The target is MlaB, the anti-anti-sigma factor of the ABC phospholipid uptake system from Shewanellaceae.

Target sequence: MASFNEHANQCNLSGRLSATEVKSLWSQRTQILSSDIQQLNLSRLEFADSAGVAFLLELLAIQRTLNPNFKLVAPAAQLEKLIALYDLEKFFESKGDA

Starting minibinder: SEIKEYFDILIEKVEEVEKNDDDDDDENVSDVIYNLLRFFISIVVNGDDNYVELKKIIAKLNPKLRRKFEKILKIFRETL

Predicted structure:
Amino acid sequence: MASFNEHANQCNLSGRLSATEVKSLWSQRTQILSSDIQQLNLSRLEFADSAGVAFLLELLAIQRTLNPNFKLVAPAAQLEKLIALYDLEKFFESKGDA
Amino acid sequence: SEIKEYFDILIEKVEEVEKNDDDDDDENVSDVIYNLLRFFISIVVNGDDNYVELKKIIAKLNPKLRRKFEKILKIFRETL
Repeated sequence: MASFNEHANQCNLSGRLSATEVKSLWSQRTQILSSDIQQLNLSRLEFADSAGVAFLLELLAIQRTLNPNFKLVAPAAQLEKLIALYDLEKFFESKGDA
Repeated sequence: SEIKEYFDILIEKVEEVEKNDDDDDDENVSDVIYNLLRFFISIVVNGDDNYVELKKIIAKLNPKLRRKFEKILKIFRETL
């Protein structure tokens, strides 16, 4: 199950984002994020498959029509492996340098 | 149809990359992969199995892009 939790101009996505979750969320994809959200934080997303990655890119495209500086940030290790496998690093912001 | 809309976007991007035969095209390849994944999800969510048209597109790609598409397709199908 995927959970979106908004606070100020950030949203935290947690849980799982697989084909199962994407199918249930697809019809509402333009309404998942409030129009003022500027970052979707992925550090608590425990699992994503290829459908999950595709859905995140769909949210990126949608939200950038509202907020051109919208960012997908802080993918966790499991998601980073898929991002690297598909050469999609340019669409995500890594966790901070620290 | 929704699938057709995503397919048309993918084709536009593929044709754009094929016309720009430039050595610095890795960012353009990422854009194609991005649209390929969006096309795949449009098929999955609509329950359509329209792989015939996709195979026709894949057959027309340059070898580098074709290999990436086939790798992505294999992984995507394994997660379904």

All structures and binding outcomes here come from computational prediction, and none has been measured in an experiment.

## Mutant 1: Ile72→Ala

The starting design is the first reference, meaning the best design so far. Its Ile72, in helix 4, rests against target Tyr86. Replacing it with alanine is predicted to boost binding, and this mutant becomes the reference.

Ala72 still touches Tyr86. Binder Tyr34 gains a hydrogen bond to the backbone of target Leu57, Leu37 reaches that same leucine, and Glu27 meets target Lys90, while Val44 and Thr79 leave target Lys23 and Asp49, respectively. The smaller side chain probably lets the binder settle into a better fit.

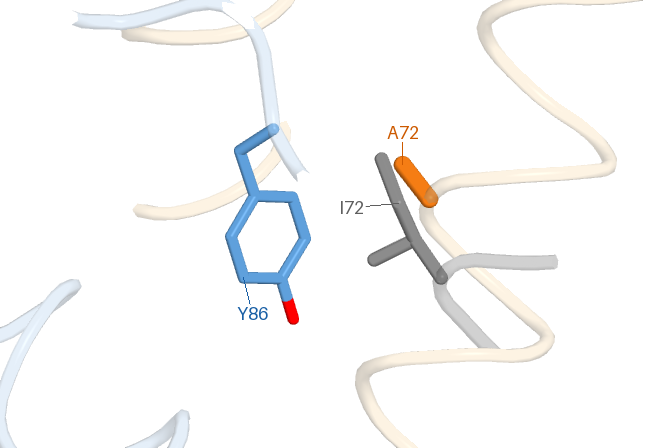
Ile72→Ala beside target Tyr86, with the old side chain in gray, the new one in orange and the target in blue. Dashes in these pictures mark polar contacts in a single prediction; only those that persist from model to model count as bonds in the text.

## Mutant 2: Phe76→His

Binder Phe76, also in helix 4, lies against target Ser50 and Ala51, and its backbone hydrogen-bonds to target Tyr86. With histidine here, the design is far inferior by the score.

His76 touches Ser50 and hydrogen-bonds to it, but loses Ala51 and the bond to Tyr86. A new polar interaction apparently cannot make up for the larger, hydrophobic phenyl ring.

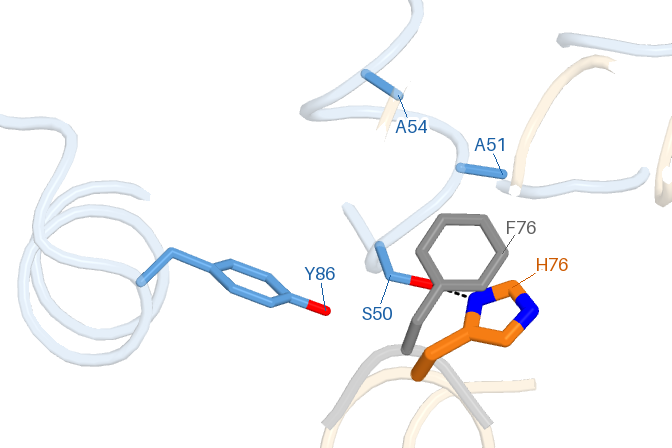
Phe76→His with target Ser50, Ala51, Ala54 and Tyr86.

## Mutant 3: Phe76→Leu

The same phenylalanine, next to target Ser50, Ala51 and Tyr86, now becomes leucine. This replacement is predicted to diminish binding sharply.

Leu76 keeps only the Ser50 contact, and binder Tyr34 loses its hydrogen bond to target Leu57. Since leucine is also nonpolar, hydrophobicity alone seems insufficient, and the size and flat shape of the ring probably matter.

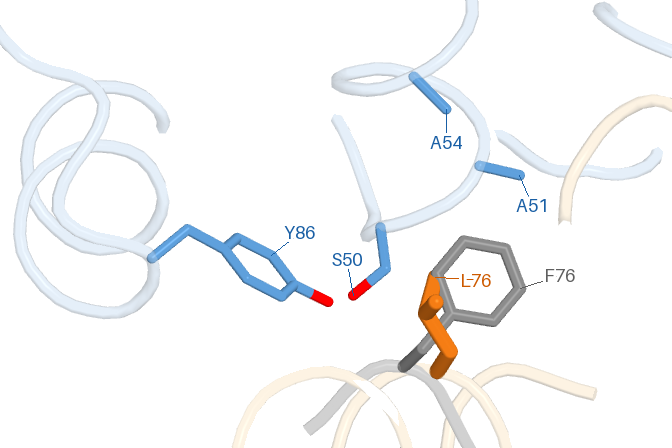
Phe76→Leu with target Ser50, Ala51, Ala54 and Tyr86.

## Mutant 4: Thr79→His

Thr79 sits in the binder's C-terminal loop and, in the reference, hydrogen-bonds to target Ser50. The histidine mutant is superior by the score, so His79 is carried forward with Ala72.

His79 bonds to Ser50 through its backbone and also lies against target Leu82 and Leu85. Farther off, binder Tyr6 gains a hydrogen bond to target Arg29. The likely benefit is that the ring covers hydrophobic surface beyond threonine's reach while the main chain satisfies the serine.

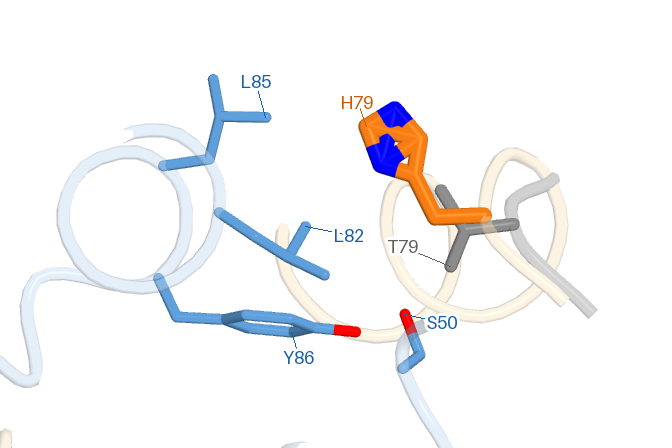
Thr79→His among target Ser50, Leu82, Leu85 and Tyr86.

## Mutant 5: Glu2→Ile, Tyr6→Asn, Val45→Leu

In binder helix 1, Glu2 hydrogen-bonds to target Trp26 and forms a salt bridge with Arg29, while Tyr6 touches target Trp26 and Glu58 and hydrogen-bonds to Arg29 and Glu58. Val45, in helix 2, contacts target Lys23 and Trp26. Together, the replacements are predicted to diminish binding.

Ile2 stays against Trp26 and Arg29 without the polar bonds, Asn6 only grazes Glu58, and Leu45 keeps valine's partners. Losing the polar network of helix 1 is a plausible cause, though no single replacement can be blamed.

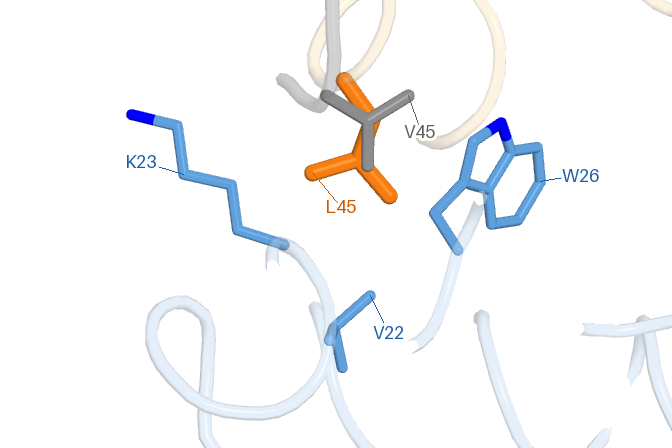
Val45→Leu near target Val22, Lys23 and Trp26.

## Mutant 6: Tyr6→Ile, Glu27→Trp, Leu80→His

Binder Tyr6 links target Trp26, Arg29 and Glu58. Glu27, in helix 2, touches target Lys90 and bonds to it through the binder backbone, and the terminal Leu80 rests on target Ala51. This combination comes out far inferior by the score.

Ile6 has no lasting contact with the target, Trp27 lies against target Lys90 and Phe91, and His80 just brushes target Asp49. Binder Asp31 also loses its salt bridge to Lys90. The added aromatic contact seems unable to offset these losses, whose separate costs are unknown.

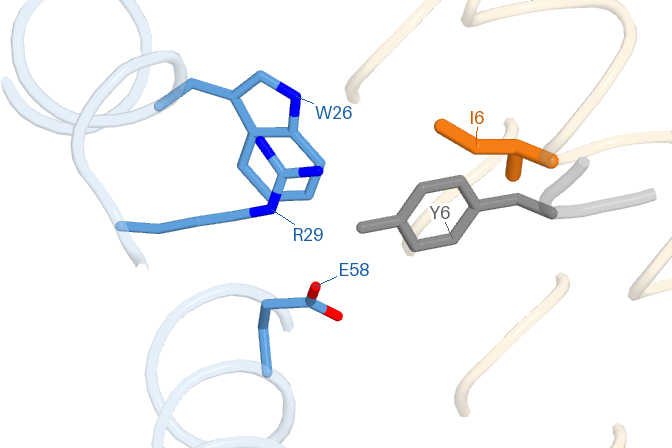
Tyr6→Ile facing target Trp26, Arg29 and Glu58.

## Mutant 7: Tyr34→Val

Tyr34, in binder helix 2, sits against target Leu57 and Phe91 and hydrogen-bonds to the Leu57 backbone. Valine here is predicted to diminish binding greatly.

Val34 still touches both residues, but the hydrogen bond is gone, as is the contact between binder Leu37 and Leu57. Tyrosine probably suits this site because it offers a broad ring to nonpolar neighbors and a hydroxyl to the target's main chain. Valine supplies neither.

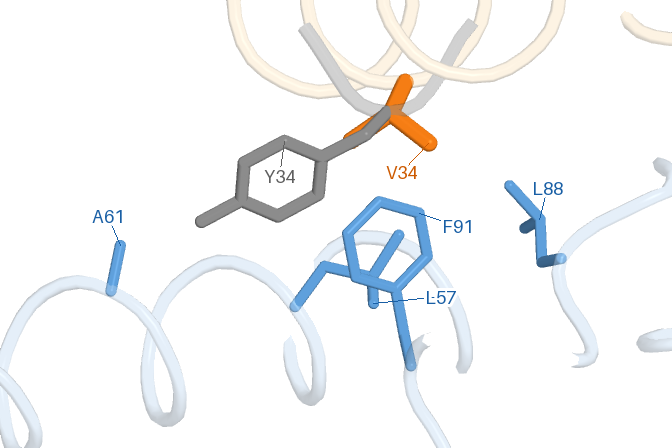
Tyr34→Val with target Leu57, Ala61, Leu88 and Phe91.

## Mutant 8: Ser30→Thr, Ile75→Val, Phe76→Leu

Binder Ser30, in helix 2, hydrogen-bonds to the backbone of target Asp87 and touches Lys90. In helix 4, Ile75 covers target Leu85 and Tyr86, and Phe76 meets target Ser50 and Tyr86. By the score, the mutant is far inferior to the reference.

Thr30 touches target Lys90 and Phe91 but lacks the Asp87 bond, while Val75 and Leu76 keep their predecessors' partners. Phe76→Leu is already costly alone in mutant 3 and may explain much of this, leaving the effects of the other replacements uncertain.

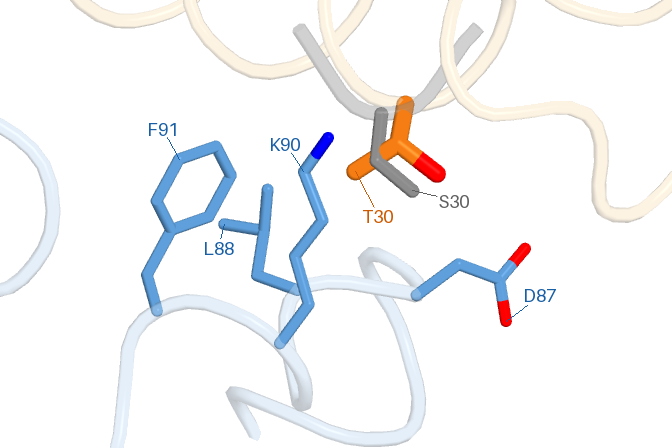
Ser30→Thr beside target Asp87, Leu88, Lys90 and Phe91.

## Mutant 9: Tyr6→Ala, Tyr34→Ala, Phe76→Trp

Three binder aromatics change at once: Tyr6 by target Trp26, Arg29 and Glu58, Tyr34 by target Leu57 and Phe91, and Phe76 by target Ser50 and Tyr86. The set is predicted to diminish binding severely.

The binder can no longer be placed reliably on the target, so there are no new contacts to interpret. Removing both tyrosine rings while enlarging residue 76 may disturb several anchors simultaneously.

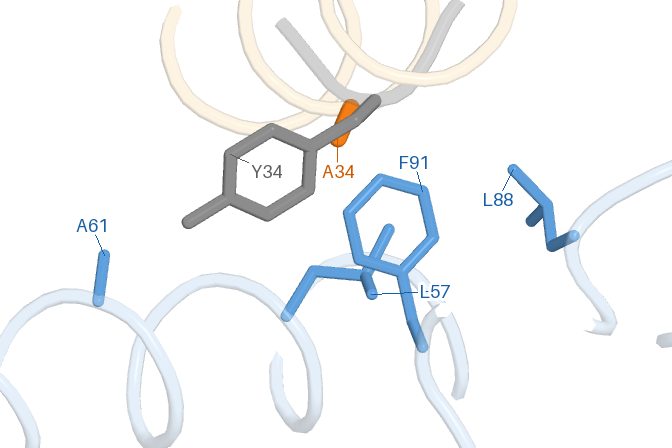
Tyr34→Ala with target Leu57, Ala61, Leu88 and Phe91.

## Mutant 10: Ile3→Val, Tyr6→Ala, His79→Asn

Binder Ile3, in helix 1, has no consistent target partner. Tyr6 engages target Trp26, Arg29 and Glu58, and His79 engages target Ser50, Leu82 and Leu85. The result is far inferior by the score.

Neither Val3 nor Ala6 holds a contact. Asn79 retains Leu82 and the main-chain pairing with Ser50, but misses Leu85. The loss of the ring at position 6, position 79 or both is the likely cause.

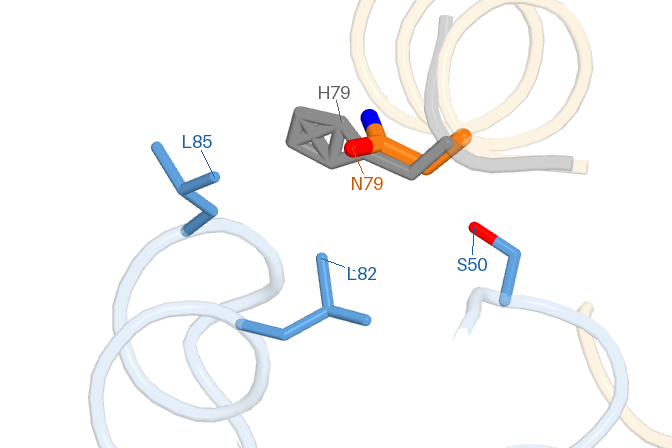
His79→Asn near target Ser50, Leu82 and Leu85.

## Mutant 11: Leu80→Ile

The binder's last residue, Leu80, touches target Ala51. Swapping in isoleucine leaves predicted binding about the same, and the reference keeps leucine.

Ile80 touches Ala51 too, suggesting that this chain-end contact is insensitive to where the side chain branches.

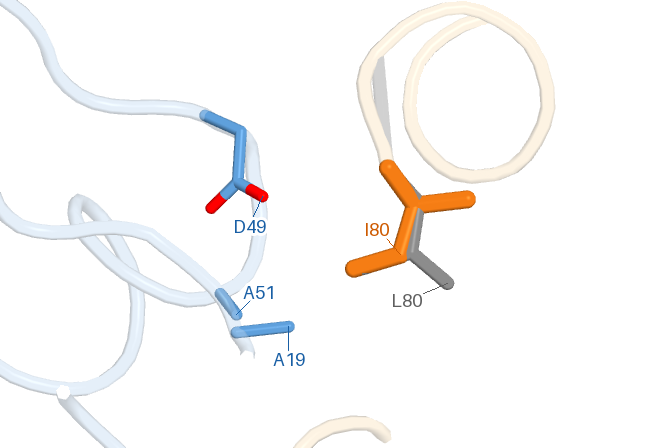
Leu80→Ile with target Ala19, Asp49 and Ala51.

## Mutant 12: Arg38→Gln

Arg38, in binder helix 2, forms a salt bridge with target Glu58. Glutamine in its place is predicted to diminish binding by a wide margin.

Gln38 touches Glu58 and hydrogen-bonds to the backbone of target Ala54, but has no charge to pair. Binder Tyr6 also loses its bond to target Arg29 and its packing against Glu58. The salt bridge may therefore both attract the target and organize the neighboring polar network.

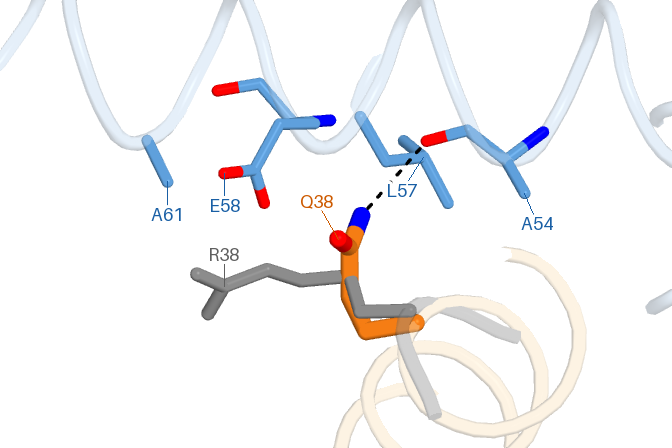
Arg38→Gln facing target Ala54, Leu57, Glu58 and Ala61.

## Mutant 13: Tyr6→Ser

Here binder Tyr6, the partner of target Trp26, Arg29 and Glu58, is replaced alone. The serine mutant proves far inferior by the score.

Ser6 makes no stable contact, and binder Glu2 no longer lies against Trp26. Serine has a hydroxyl, but it seems to take tyrosine's ring to carry that group far enough and to cover the tryptophan. This fits the earlier mutants with asparagine, isoleucine or alanine here.

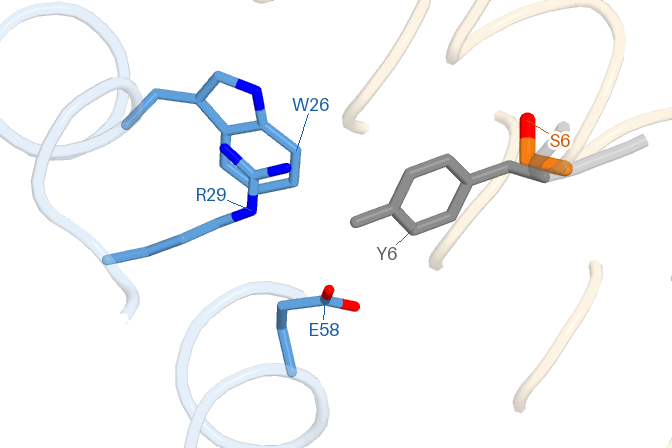
Tyr6→Ser facing target Trp26, Arg29 and Glu58.

## Mutant 14: Phe76→Glu

Binder Phe76 touches target Ser50 and bonds through its backbone to target Tyr86. Introducing glutamate is predicted to diminish binding drastically.

No dependable bound arrangement emerges. A carboxylate is probably costly to bury where a phenyl ring fits, in keeping with the poor showing of histidine.

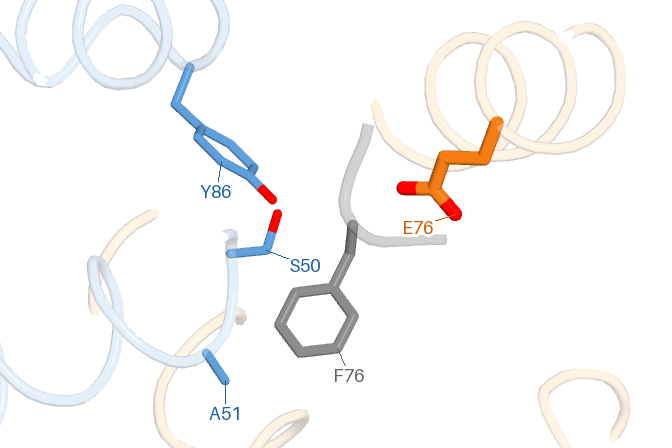
Phe76→Glu, overlaid on the reference's pose, with target Ser50, Ala51 and Tyr86.

## Mutant 15: Asp31→Tyr

Asp31, in binder helix 2, makes a salt bridge with target Lys90. The tyrosine mutant is roughly level by the score and is not carried forward.

Tyr31 rests on target Phe91 instead, and binder Ser30 now touches that ring too. The new packing may compensate for the lost charge pair, or this salt bridge may simply contribute little.

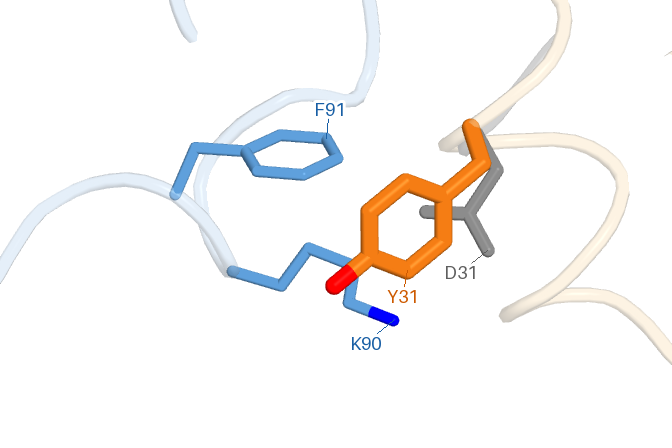
Asp31→Tyr beside target Lys90 and Phe91.

## Mutant 16: Ser30→Leu

Binder Ser30 touches target Lys90 and hydrogen-bonds to the backbone of target Asp87. With leucine, the design is inferior by the score.

Leu30 contacts target Lys90 and Phe91 but cannot make the hydrogen bond. Nearby, binder Asp31 loses its salt bridge and Ile33 leaves target Leu88. As threonine also misses the Asp87 bond, the site seems to favor serine's combination of small size and a hydroxyl.

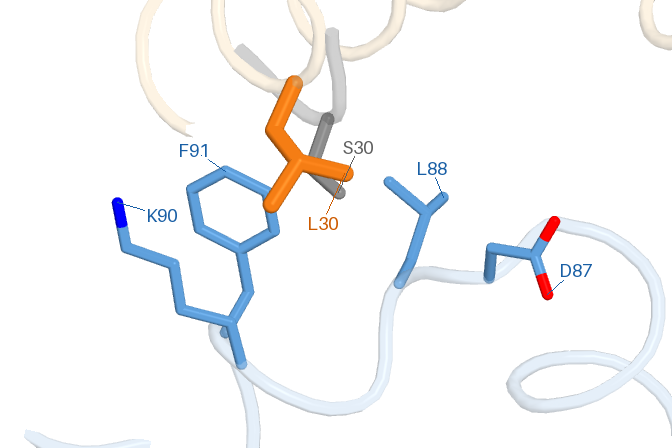
Ser30→Leu beside target Asp87, Leu88, Lys90 and Phe91.

## Mutant 17: Ile41→Leu, Ile43→Ala, Asn50→Met

Binder Ile41, in helix 2, sits among target Val22, Trp26, Ala51 and Ala54. Binder Ile43 in the same helix and Asn50 in helix 3 have no persistent target contacts. These replacements are predicted to boost binding, and all three enter the reference.

Leu41 keeps isoleucine's partners and adds target Phe55, while Ala43 and Met50 stay out of the interface. The backbone of binder Phe76 gains a bond to target Ser50, and Val45 leaves target Lys23. Leucine may fit this hydrophobic patch better, but the other replacements could contribute by adjusting the binder's own fold.

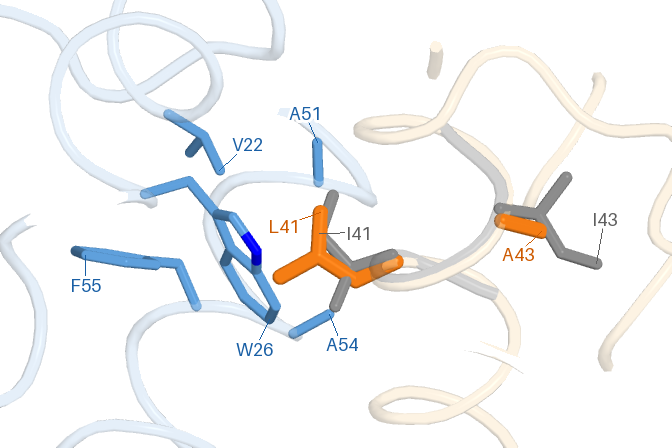
Ile41→Leu and Ile43→Ala with target Val22, Trp26, Ala51, Ala54 and Phe55.

## What the target wants from a binder

Mutant 17 is the best design overall, carrying Ile41→Leu, Ile43→Ala, Asn50→Met, Ile72→Ala and Thr79→His. It is far superior to the start by the score, and its interface is predicted with confidence.

Final sequence: SEIKEYFDILIEKVEEVEKNDDDDDDENVSDVIYNLLRFFLSAVVNGDDMYVELKKIIAKLNPKLRRKFEKALKIFREHL

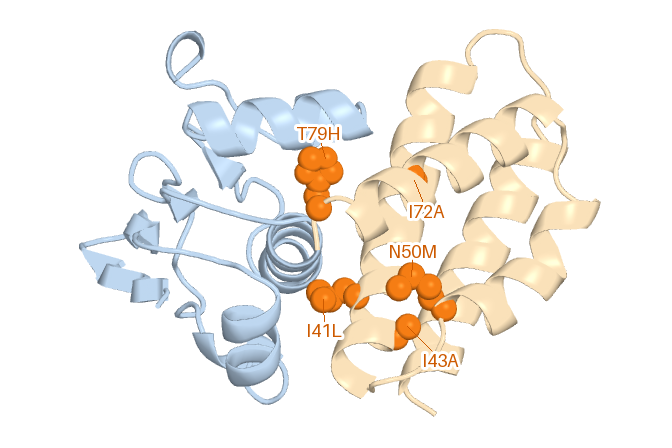
The final complex, with the target in pale blue, the binder in pale orange and side chains that differ from the start as orange spheres.

The predictions favor an interface carried by binder Tyr6, Tyr34, Arg38 and Phe76. Positions 6 and 34 call for a ring tipped with a hydroxyl, reaching target Trp26, Arg29 and Glu58 in one case and Leu57, Ala61 and Phe91 in the other. Position 38 calls for a positive charge opposite target Glu58, and position 76 for a phenyl ring beside target Ser50.

Around these anchors, the predictions prefer serine at binder position 30, a small residue at 72 against target Tyr86, and histidine at 79 over target Leu82 and Leu85. Leucine at 41 looks suitable, though it is tested only in combination. Positions 31 and 80 each tolerate the single replacement tried.

The changes to avoid, by these predictions, are shortening either anchoring tyrosine, neutralizing Arg38, adding bulk at Ser30, and giving position 76 an aliphatic, polar or charged side chain.